The target is an acyl carrier protein from Cytophagales. The site, a patch of helices and neighbouring loops, is approached here by an antibody Fv.

Target sequence: MGKYSQLRKITQVFSEYGIVLTGARKHDHFIFDLRMDKIFLNGLIYELEYALNIELEDHKVINVNAPSQLIALLLD

Starting design: VH: QVQLVQSGAEVKKPGASVKVSCKASGYTFPAALIHWVRQAPGQGLEWMGYIYPKSGYAKYNEKFRGKATMTSDTSASTAYMELSSLRSDDTAVYYCARQEGIFSGLDYWGQGTTVTVSS VL: DIVMTQSPSTLSASVGDRVTITCKASQDILKFLAWYQQKPGKAPKLLISDATTLRSGVPSRFSGSGSGTEFTLTISSLQPDDFATYFCQQNDSAPYTFGQGTKLEIK

Backbone model:
């Protein structure tokens, strides 16, 4: 799957969770800035894994705070 | 490498205040939480609260509301905890600790600051 | 407040033993639990996040399991370096309470 196609799917999933990935907002903290909770965030991560047909390693996910960090893991 | 270095030991009289510092290095300081945890002599660990340095938002254990004030200085990569109206039962080691990710535990700890309150 | 209760409070064991430490939460905390090791005069050291995720650099003889209200830390083959006090901590909801600790002593 090409990088452009992956980014389009990622943007779509984030949009379904009410998150707009513009500039500085992609660096916002999921809990404190974007006002999510851990359960909602787990749902978002699951949907991203499903959309890209990948499985992220737990030890990498454990350190995620912001969309930019999660996107970097997804495109790795 | 990530490092948290705390200010040195303090001996205080009852009624005084103390401000403990926690200087961070090796990571993007505003992006991760700094927690404060105390350990009275011979006792277990007690969570006091955290600060999110990017916004200055602090969450306190209600037990320490009015006792502890948590602040940070992002330009100095330093978190602070001030304890007011000290009593002898405030004698403890006070730790700062980082939470890197939302799902992580406290992955890096300062060395601890011993605060002794005695008459 | 969520009360975290560890058992046993003290555990005597020999090098090579398999040991388990249990942590019970007073309400469902899903998997939002961490384990720490602390030696005398030292800060705690993170072993496990999110009930089961081993921190990089922690020996693989350590493992965590459980969800909901009951969690277990297991050391599959005890080494001399493992004699310490162990704490669980929930990070589901504030205050993020610790268990009272389990002291693991040499037999």

All structures and effects on binding here come from computation, not experiment. Numbering is sequential along each chain and follows no antibody scheme. The site includes loop residues H29 to D33, R35, V64 and N65 of the target, with helical residues from K38 to I45 and from D58 to N63. Binder residues are marked VH or VL, and each mutant is compared with the parent sequence, the best design so far.

Problem: VH F103 in CDR-H3 lies against target K38, L41, N42, V61 and I62, while VL N91 makes a backbone hydrogen bond to target K38. What do VH F103W and VL N91W do together?

Solution: The mutant is far less likely to bind, by the model, and has no reliable placement on the target. Two tryptophans may be too bulky here, though neither is tested alone.

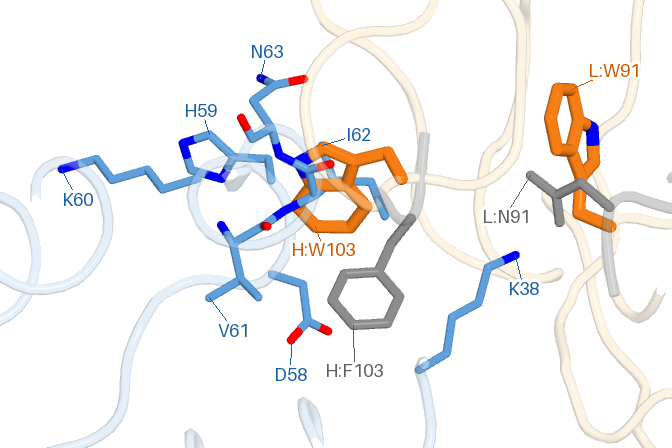
VH F103W and VL N91W are laid onto the parent's pose near target K38 and D58 to N63, with old side chains gray, new ones orange and target residues blue. Each close-up shows one of several predicted models, with close polar atoms joined by dashes; the text follows the consensus of the predictions, so the two can differ.

Problem: Framework residue VL S49 touches target I62. How does VL S49W fare?

Solution: It underperforms badly in silico. No trustworthy complex emerges, so it is only an inference that the large ring crowds a space suited to serine.

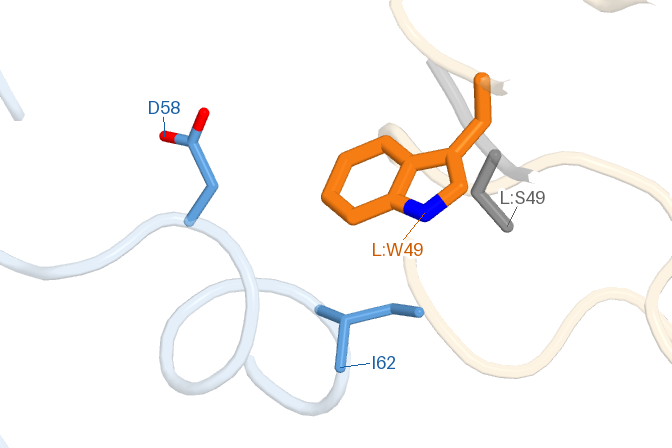
VL S49W is shown with target D58 and I62.

Problem: VH A31 in CDR-H1 has a backbone hydrogen bond to target N65, and VH Y57 in CDR-H2 rests on target F32. What follows from VH A31P with VH Y57E?

Solution: The predicted effect is positive, and both changes enter the parent sequence. The proline only grazes target H29 and N65, while the glutamate forms a salt bridge with target R35. That charge pair is a plausible source of the gain, but this mutant cannot separate the two changes.

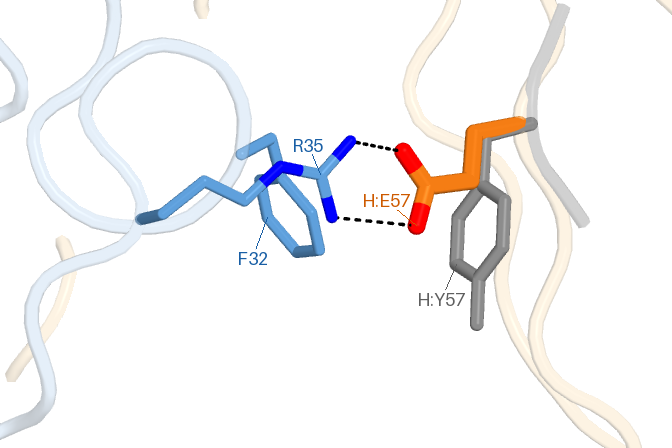
VH Y57E appears beside target F32 and R35.

Problem: VH I102 in CDR-H3 nestles among target H29, F30, I31, K38, L41 and N65, with backbone hydrogen bonds to V64 and N65. Does VH I102L make a difference?

Solution: It is predicted to weaken binding greatly, and the binding mode becomes uncertain. Leucine is just as large but branches one carbon farther out, which suggests a pocket sensitive to shape.

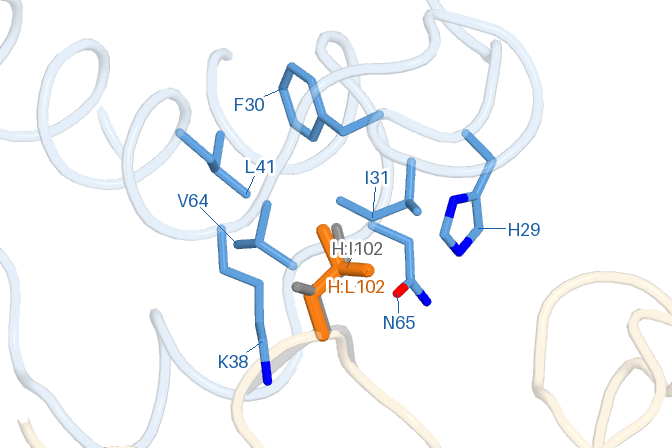
VH I102L is drawn among target H29, F30, I31, K38, L41, V64 and N65.

Problem: VH Y50 in CDR-H2 contacts target F32. VH E100 in CDR-H3 leans on target N63 and makes a backbone hydrogen bond to N65. What happens with VH Y50F and VH E100N?

Solution: The pair outperforms the parent sequence in silico and is carried forward. VH F50 stays on target F32, and both VH N100 and the backbone of VH G101 hydrogen-bond to target N65. VL S49 and VL D50 pick up contact with target I62, while VH I102 and VH S104 lose backbone bonds to target N65 and I62, respectively. A neutral amide may suit the target's asparagines, or a less polar ring its phenylalanine.

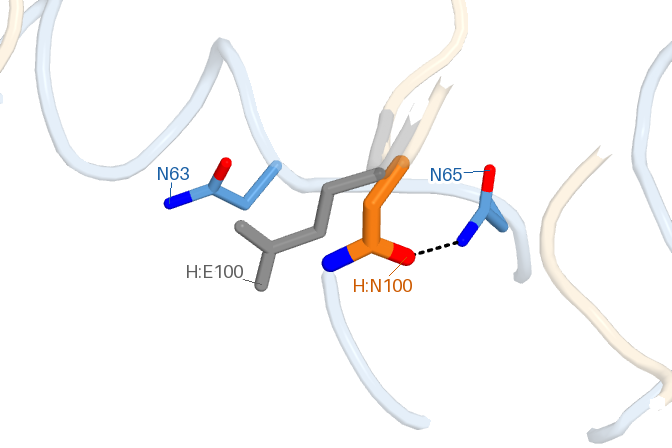
VH E100N is shown with target N63 and N65.

Problem: VH Y52 in CDR-H2 covers target H29, F32 and D33 and hydrogen-bonds to the last. VL D50 touches target I62. What is the effect of VH Y52D plus VL D50Y?

Solution: The predicted effect is strongly negative, with no dependable structure to inspect. The new aspartate could repel target D33, and the new tyrosine could crowd target I62.

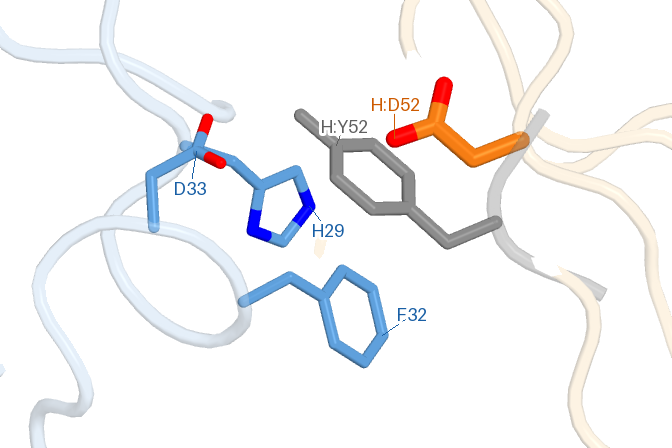
VH Y52D appears with target H29, F32 and D33.

Problem: VH F103 now meets target K38, L41, N42, I45 and I62, and VL N91 hydrogen-bonds to target K38. How do VH F103N and VL N91D fare?

Solution: By the model, binding becomes much less likely, and the Fv finds no settled position. Aspartate might be expected to suit a nearby lysine, but any such benefit is probably outweighed by losing the ring that spans the helices.

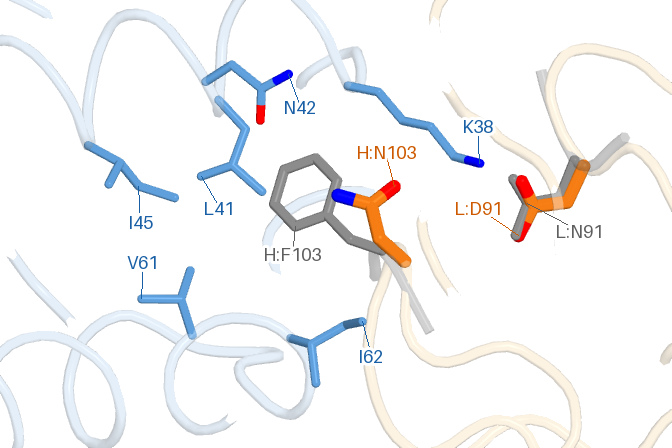
VH F103N and VL N91D are drawn with target K38, L41, N42, I45, V61 and I62.

Problem: VH L33 and VH F50 both press against target F32. What do VH L33D and VH F50R bring?

Solution: Together they are predicted to weaken binding sharply. Both new side chains still reach target F32, while hydrogen bonds from CDR-H3 to target N63 and N65 rearrange. Contact alone seems insufficient: burying charges against a nonpolar ring likely costs them their favorable interactions with water.

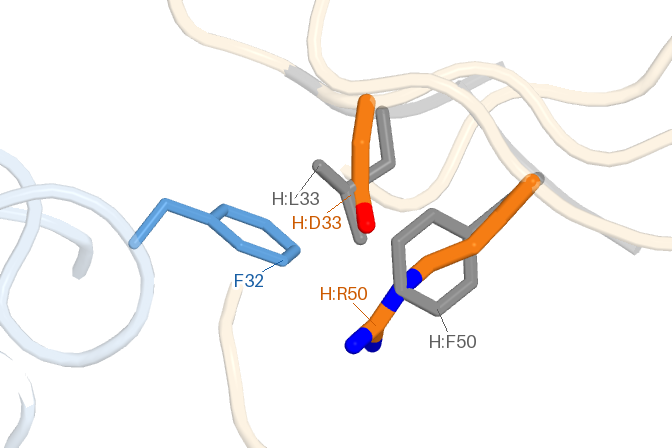
VH L33D and VH F50R are shown with target F32.

Problem: VH Y52 lies on the target loop at H29, F32 and D33, and VH F103 on the target helices around L41 and I62. What comes of VH Y52T with VH F103D?

Solution: This mutant underperforms by a wide margin in silico and cannot be placed with confidence. Each change removes an aromatic ring from the interface, so either or both could be responsible.

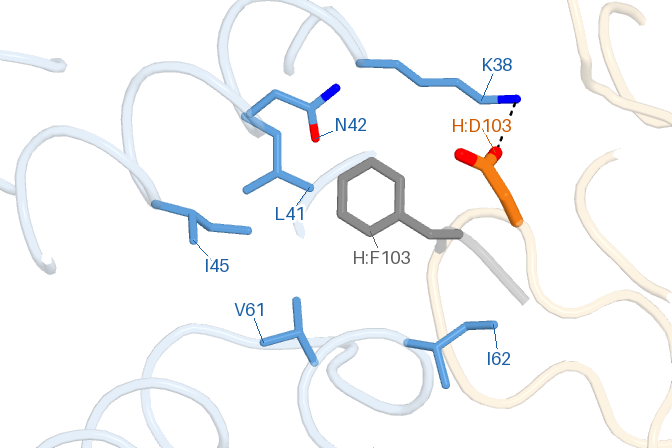
VH F103D appears among target K38, L41, N42, I45, V61 and I62.

Problem: VH F50 touches target F32, and VH I102 sits between the target's H29 to I31 loop and its K38 and L41. What about VH F50Y combined with VH I102L?

Solution: The predicted effect is large and negative. The tyrosine still meets target F32, and the leucine keeps most of its neighbours but loses target K38. Hydrogen bonds to target N65 also shift. Leucine is the likelier cause, given its earlier result alone.

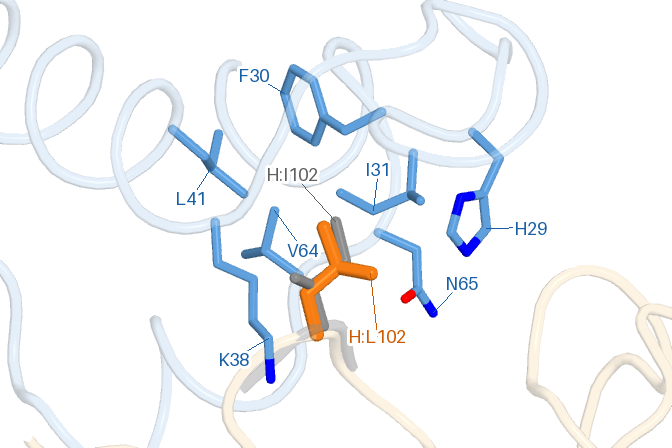
VH I102L is shown with target H29, F30, I31, K38, L41, V64 and N65.

Problem: VH Y52 offers its ring to target H29 and F32 and a hydrogen bond to D33. How does VH Y52L compare?

Solution: It is far less likely to bind, by the model. Leucine merely brushes target F32 and D33. Although VH F103 gains target V61, the salt bridges from VH K54 to target D33 and from VH E57 to target R35 disappear. The tyrosine probably helps seat the whole of CDR-H2.

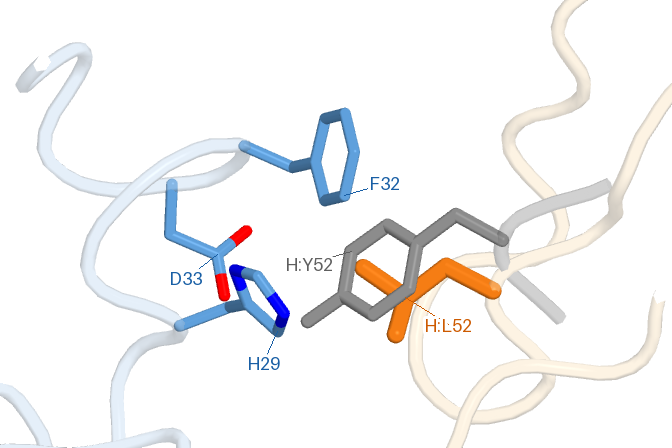
VH Y52L is drawn beside target H29, F32 and D33.

Problem: VL D92 in CDR-L3 makes only glancing contact with target K38. What does VL D92V do?

Solution: It is predicted to strengthen binding and joins the parent sequence. Valine settles against target I39, VH I102 gains a backbone hydrogen bond to target K38, and bonds to target N63 and N65 reshuffle. Trading a little-used charge for nonpolar packing likely explains the gain.

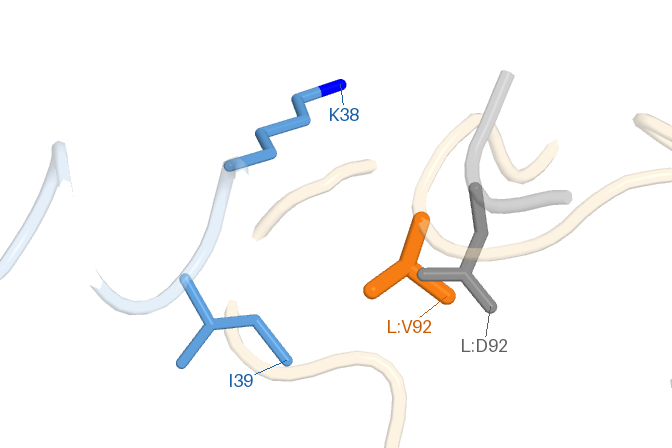
VL D92V appears with target K38 and I39.

Problem: VH E57 forms a salt bridge with target R35. What is the result of VH E57A?

Solution: The mutant underperforms in silico. Alanine holds no consistent contact with the target, which supports the idea that the charge pair contributes.

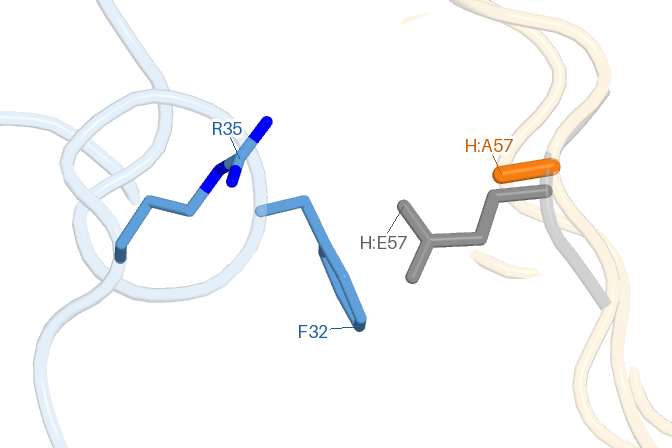
VH E57A is shown with target F32 and R35.

Problem: VH I102 fills the target pocket bounded by H29, I31 and K38, while VH S104 touches target I62 and bonds to it backbone to backbone. How do VH I102M and VH S104Q fare?

Solution: The predicted effect is strongly negative. The backbone bonds survive and glutamine adds a hydrogen bond to target N63, but methionine trades packing on target H29 and K38 for V64. VH F103 and VL K31 both lose contact with target N42. The longer side chains may unseat the loop, though their separate roles are unknown.

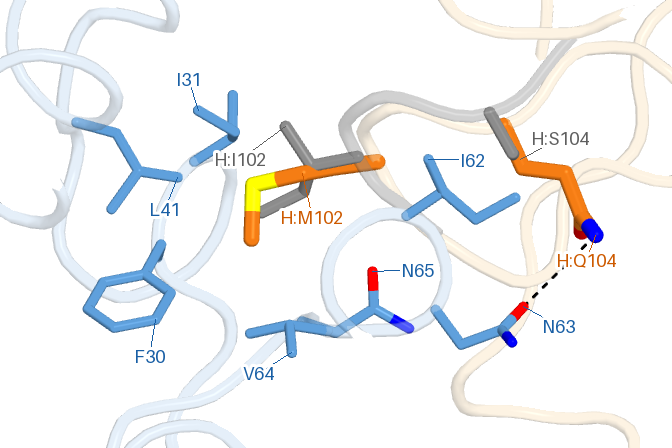
VH I102M and VH S104Q are drawn with target F30, I31, L41 and I62 to N65.

Problem: VH S104 meets target I62 through both packing and a backbone hydrogen bond. What happens with VH S104M?

Solution: It is predicted to weaken binding greatly. Methionine still touches target I62, but the hydrogen bond is gone. Since the glutamine-containing mutant keeps that bond and also does poorly, side-chain size may matter too.

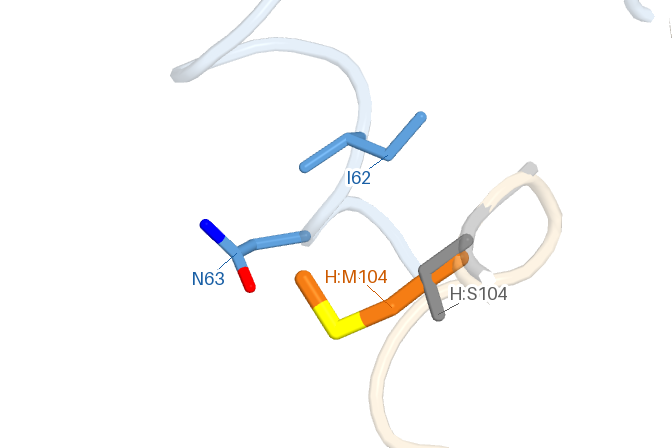
VH S104M appears beside target I62 and N63.

The best design overall carries VH A31P, Y50F, Y57E and E100N with VL D92V. By the model, it is far more likely to bind than the starting design.

Final design: VH: QVQLVQSGAEVKKPGASVKVSCKASGYTFPPALIHWVRQAPGQGLEWMGFIYPKSGEAKYNEKFRGKATMTSDTSASTAYMELSSLRSDDTAVYYCARQNGIFSGLDYWGQGTTVTVSS VL: DIVMTQSPSTLSASVGDRVTITCKASQDILKFLAWYQQKPGKAPKLLISDATTLRSGVPSRFSGSGSGTEFTLTISSLQPDDFATYFCQQNVSAPYTFGQGTKLEIK

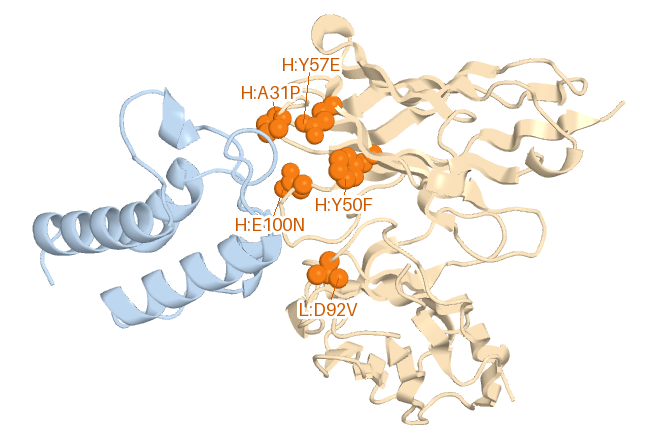
The whole final complex shows the target in pale blue and the binder in pale orange, with side chains that differ from the start as orange spheres.

For this target, the predictions favor a closely fitted hydrophobic CDR-H3: isoleucine at VH 102 between the target's loop and helix, phenylalanine at VH 103 across the helices, and a small serine at VH 104 with its backbone bonded to target I62. Around target F32 they favor nonpolar side chains at VH 33 and VH 50, plus a tyrosine at VH 52 that also reaches target D33. At the edges, they prefer an acid at VH 57 facing target R35 and a small hydrophobic residue at VL 92 against target I39. Asparagine at VH 100 appears to suit target N63 and N65, though, like VH P31 and VH F50, it is never tested alone.

The predictions argue against placing charges on the nonpolar patches, removing the rings at VH 52 or VH 103, adding bulk at VL 49 or VH 104, and assuming that another hydrophobic residue can stand in for VH I102.